The target is a sigma-70 family RNA polymerase sigma factor from Comamonadaceae, one of the proteins that direct bacterial RNA polymerase to promoters. The site is a patch of helices and loops that mixes hydrophobic and charged side chains.

Target sequence: MARIDRIKKRLDNWALWKCRGDGGGLGFHTRNILAVDVWARGSYNGAMIPVFEQEAEETNQAVEWLKESRPQVFTTLQRIYLQDLGVNETARRYGVSKSTVCSHLEQADAAIDLWLQERTLEKERAQVKARAEAAALKRSFTT

Starting design, a 75-residue minibinder: SLEEARAALKAAYQKMSPRQRLFVRLAVRVTKSYMEERPGGSSPSDREMLEVWARAVAASKGLDEEAAAESDDDQ

All structures and effects on binding described here were computed, and none was measured. Each mutant was made from the incumbent, the best design so far, and compared with it. Swaps always refer to the binder, which initially met the target through helices 2 and 3.

The first mutant was V30E+A59E. V30, in helix 2, lay against target D12 and L16, while A59, in helix 3, had no steady partner. The result was a predicted loss, and the complex could not be modelled reliably. A carboxylate beside an aspartate and a leucine was a plausible cause, though the swaps were not separated.

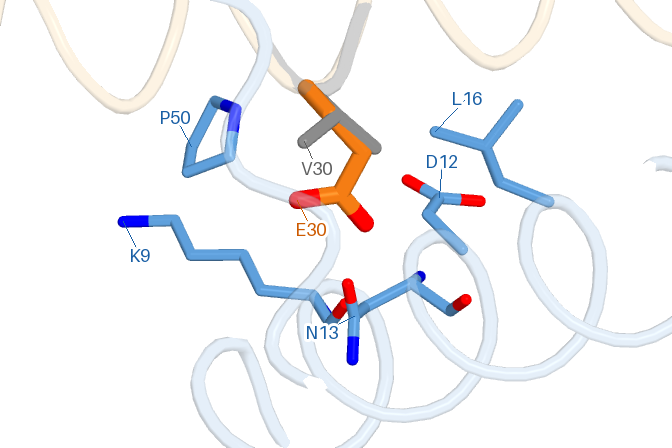
V30E laid onto the earlier pose near target D12 and L16, with the old side chain gray, the new one orange and target residues blue. Dashes in these pictures mark polar contacts in a single prediction; some don't hold up in repeat predictions, and the text doesn't count them.

In L26R+A56F, helix 2's L26 had rested on target A15 and L16, and helix 3's A56 had grazed target W39. This mutant was a far poorer predicted binder, with no dependable placement. Arginine may have suited the nonpolar patch badly, or phenylalanine may have been too bulky.

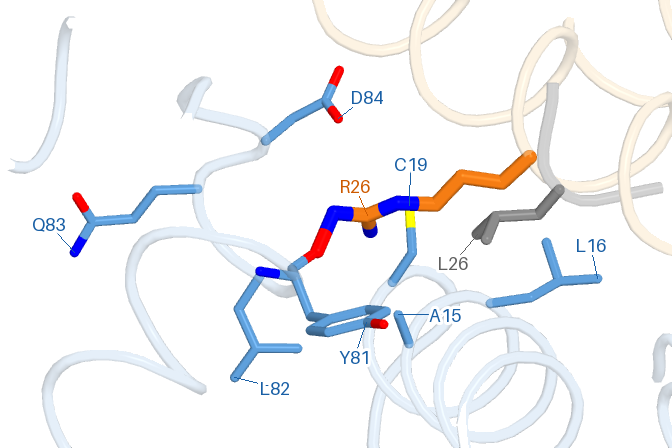
L26R with target A15, L16 and C19.

L22M+E51L replaced a helix 2 leucine touching target L82 and D84 and a helix 3 glutamate brushing target W39 and Y44. It was predicted to be very damaging. The binder's position became uncertain, leaving no contacts to explain why.

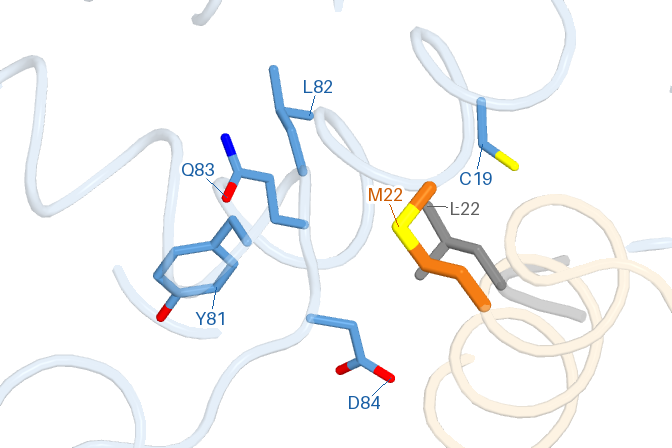
L22M with target C19, L82 and D84.

E37H+R55F changed E37, which formed a salt bridge from helix 2 to target K9, and R55, which lay along target W39 from helix 3. The pair was predicted to be harmful and gave no trustworthy complex. Losing the charge pair with K9 may have contributed.

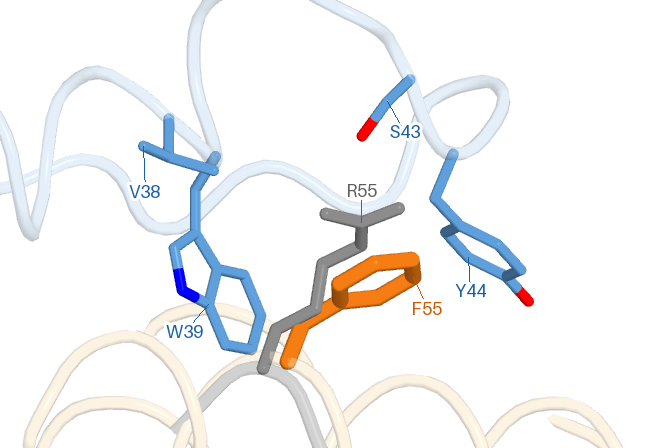
R55F laid onto the earlier pose near target W39 and Y44.

L26F+E51V altered the leucine against target A15 and L16 and the glutamate at the edge of target W39 and Y44. A predicted loss followed, again without a settled pose. Phenylalanine preserved hydrophobicity, so shape may have mattered at 26, unless E51V was responsible.

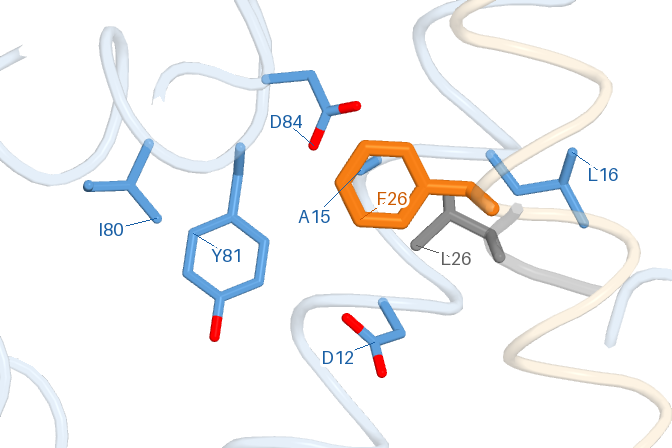
L26F with target D12, A15 and L16.

L26K+R55M exchanged the side chains meeting target A15 and L16 and target W39, respectively. It was a poorer predicted binder that could not be placed with confidence. Lysine probably fitted the nonpolar contact less well than leucine, although methionine's share was unknown.

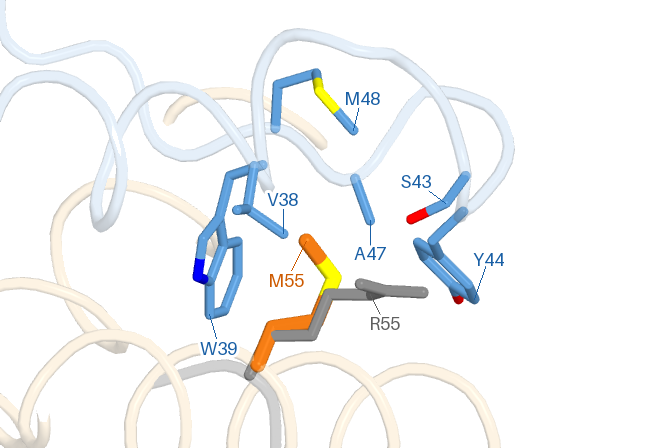
R55M laid onto the earlier pose near target W39 and Y44.

T31S+E66D shortened T31, which touched target W39 from helix 2, and E66, which touched target F28 from helix 3. This brought a large predicted gain, and the mutant became the incumbent. The binder shifted, with S31 lightly touching target V36, W39 and P50, and D66 skimming target G23. Binder E37 gained a salt bridge to target R31, while binder R19 left target L26. Trimming the side chains may have let the helices settle differently, but neither swap could be credited alone.

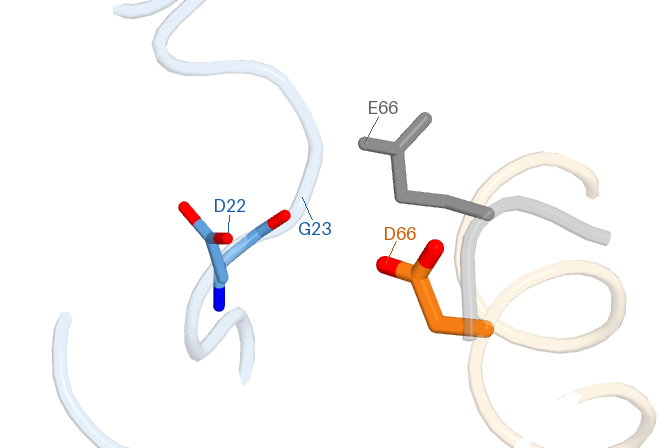
E66D near target D22 and G23, with the old binder laid onto the new pose.

L26E+M35Y changed two helix 2 residues, the leucine on target A15 and L16 and a methionine grazing target D37 and A40. It was predicted to be very harmful, and no reliable complex emerged. Burying a charge at 26 would be costly, though the tyrosine may also have interfered.

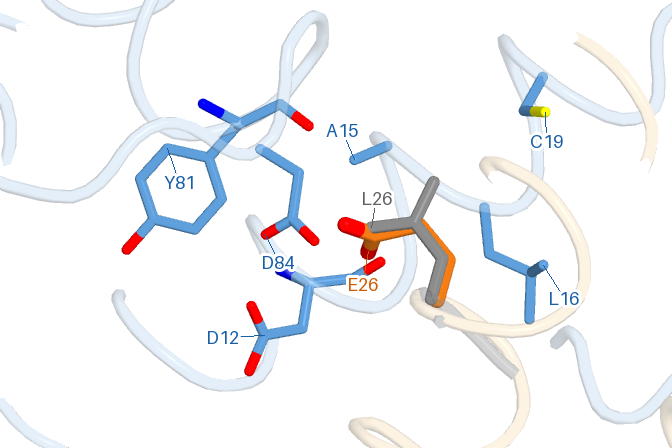
L26E laid onto the earlier pose near target A15 and L16.

Next came F23L+R55Y. In the incumbent, helix 2's F23 contacted target L16, C19 and I49. R55 lay against target W39, A40 and G42 and hydrogen-bonded to the backbone of target W39, Y44 and N45. The predicted loss was large. In a shifted pose, L23 kept only target C19, Y55 met target M48 and its backbone, and the bridge from binder E37 to target R31 disappeared. Leucine probably covered less surface than the ring, and tyrosine could not reproduce arginine's spread of hydrogen bond donors.

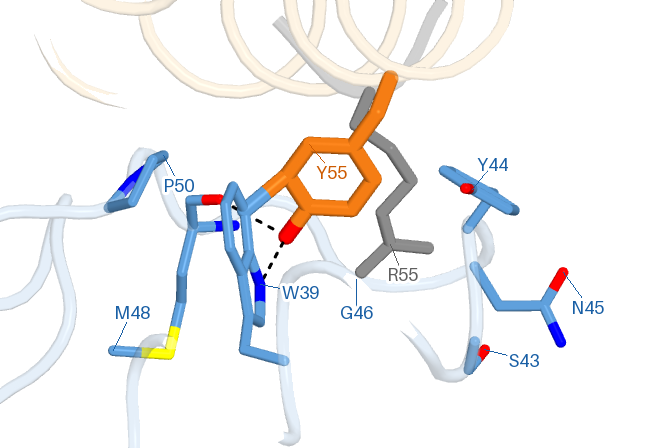
R55Y with target W39, Y44 and M48.

R25I removed the helix 2 arginine that formed a salt bridge with target D84. By itself, this swap was predicted to be very damaging. No credible pose remained, suggesting that the charge pair helped anchor the binder.

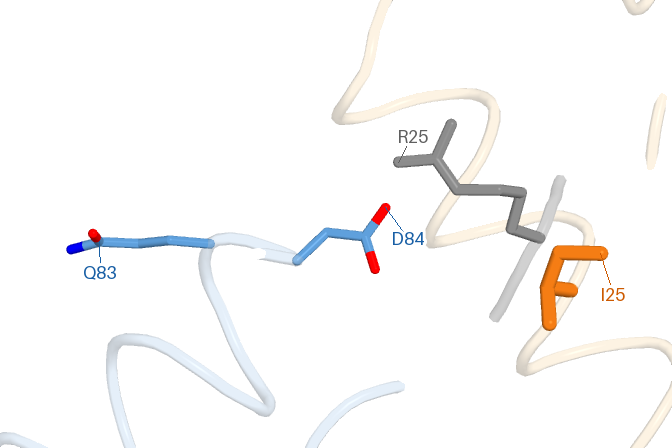
R25I with target Q83 and D84.

Y34D replaced a helix 2 tyrosine nestled against target R31, V36 and F52. The mutant was a much poorer predicted binder. D34 only brushed target P50, and as the pose moved, binder F23, R29 and V30 lost contact with target I49, D12 and L16, respectively. The broad ring had probably steadied the whole helix.

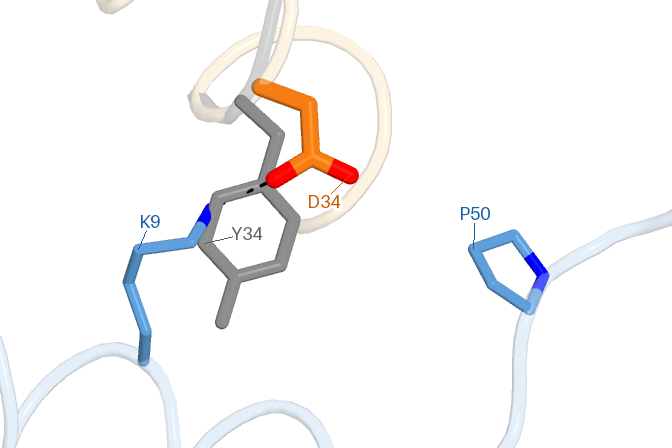
Y34D near target K9 and P50, with the old binder laid onto the new pose.

V30A+R55Q shortened the valine on target D12 and L16 and the arginine bonded to the target backbone around W39. The combination was predicted to be harmful. A30 reached only D12, while Q55 touched target W39 and I49 and bonded to the backbone of target G46. The binder shifted, and its new contacts with target Y81 and Q83 apparently did not make up for those surrendered.

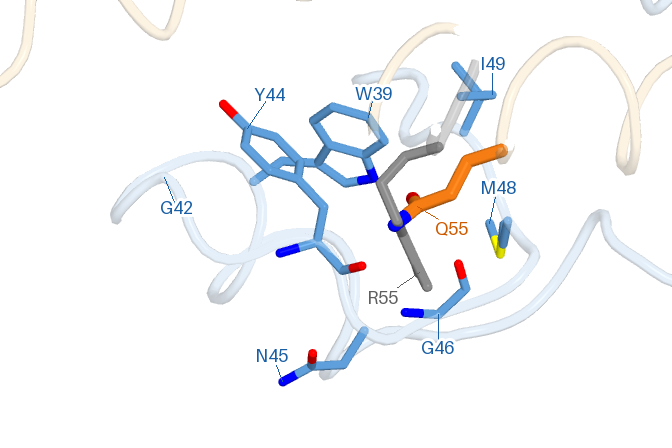
R55Q with target W39, G46 and I49.

A27N changed a helix 2 alanine that sat against target L16. It produced a large predicted loss and no well-defined complex. A larger, polar side chain probably had too little room on this hydrophobic surface.

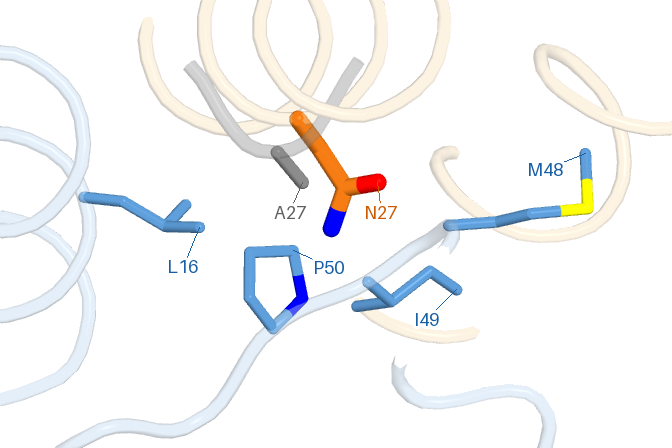
A27N with target L16, I49 and P50.

In L22R+E37R, L22 had touched target C19 and D84, and E37 had formed salt bridges with target K9 and R31. The swaps were predicted to be tolerated, with about the same result as the incumbent, which stayed. The pose was different: R22 paired with target D84 and bonded to its backbone, while R37 touched target F52 and paired with target E55. New charge pairs may have offset the lost ones.

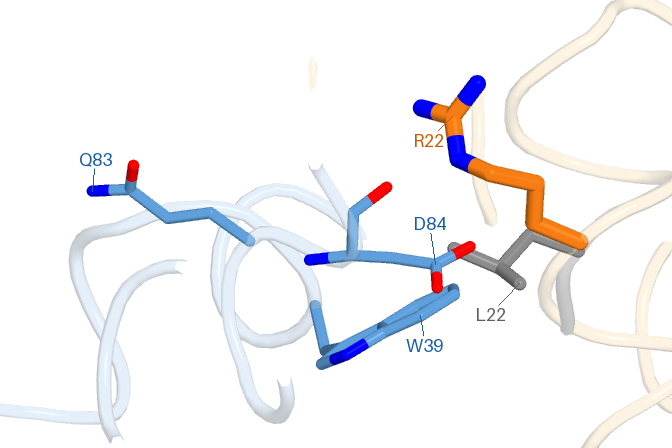
L22R near target Q83 and D84, with the old binder laid onto the new pose.

S33E lengthened a helix 2 serine that only just reached target K9. It was predicted to be advantageous and became the incumbent, retaining T31S+E66D. E33 lay against target K9 and D12, and binder S31 gained firmer contact with target W39. The added contact, perhaps helped by attraction to the lysine, seemed to outweigh the nearby negative charge of D12.

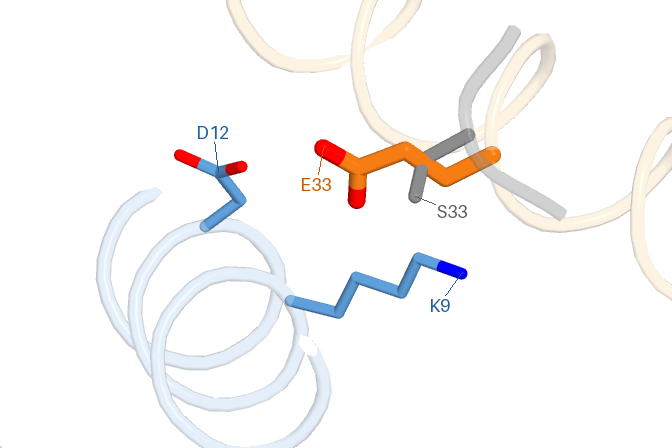
S33E with target K9 and D12.

F23Y+A27L enlarged F23, now touching target L16, C19, R20 and I49, and A27, touching target L16 and P50. The mutant was a far poorer predicted binder. Y23 lost I49, L27 traded P50 for target M48, and the shifted binder lost the contacts of V30 with target L16 and S31 with target W39. Extra bulk may have pushed helix 2 out of its seat.

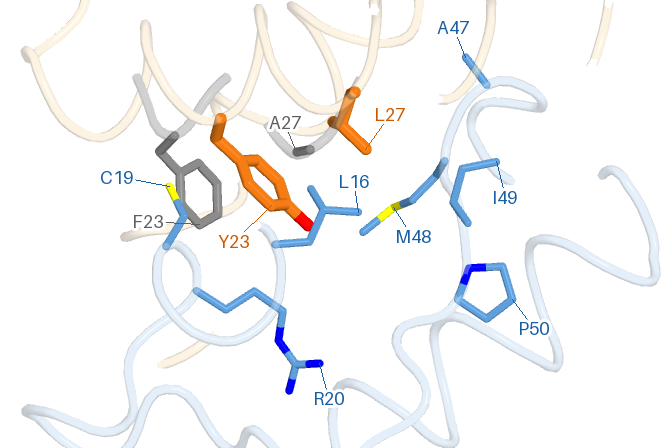
F23Y+A27L with target L16, C19, R20, M48 and I49.

L26F+Y34T changed the leucine on target A15 and L16 and the tyrosine that contacted target V36, W39 and F52 and bonded to the backbone of target N32. It was predicted to be very damaging, with no dependable pose. Removing the ring at 34 was a likely contributor, as with Y34D, but L26F had also featured in an earlier predicted loss.

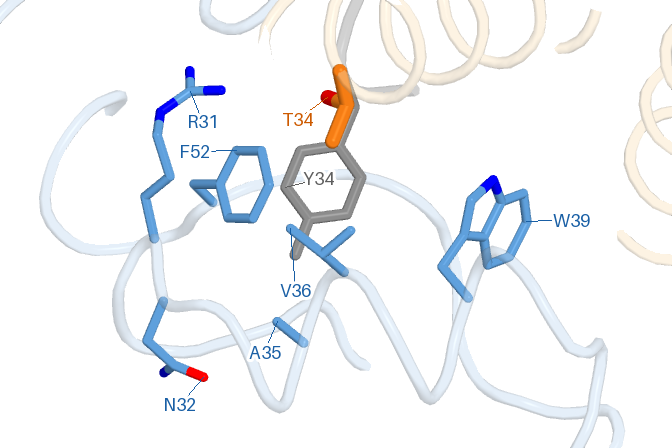
Y34T laid onto the earlier pose near target N32, V36, W39 and F52.

The best design overall carried T31S+S33E+E66D. It was a far better predicted binder than the starting design, with a confidently modelled interface.

Final design: SLEEARAALKAAYQKMSPRQRLFVRLAVRVSKEYMEERPGGSSPSDREMLEVWARAVAASKGLDEDAAAESDDDQ

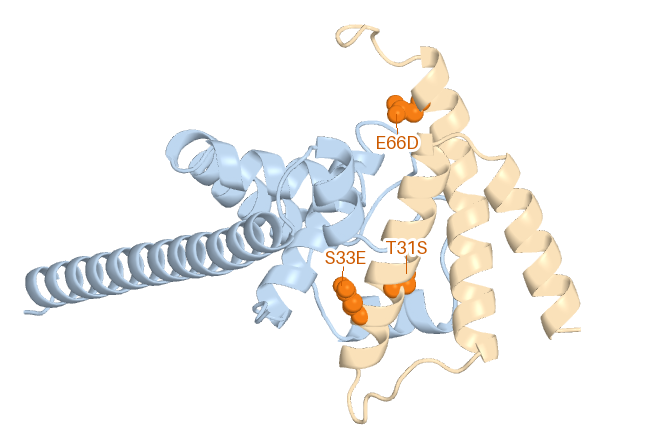
The final complex, with the target pale blue, the binder pale orange and the side chains that differ from the start as orange spheres.

For this target, the predictions favor a helix with a closely fitted hydrophobic center. Binder F23, L26, A27 and V30 surrounded target L16, while Y34 covered target V36, W39 and F52. Single swaps supported keeping 27 small and nonpolar and 34 large and aromatic. The case for phenylalanine at 23, leucine at 26 and valine at 30 rested only on paired swaps.

Around that center, the predictions favor arginine at 25 for target D84 and glutamate at 33 beside target K9. Binder R29 paired with target D12 and D84 but was never varied, and E37 paired with target K9 and R31, although reversing its charge was tolerated alongside L22R in a different pose. Arginine at 55 suited the backbone around target W39, subject again to paired evidence, and the shorter S31 and D66 were favored together. The changes to avoid, by these predictions, are adding charge or bulk near target L16, removing the ring at 34 and giving up the salt bridge from 25 to target D84.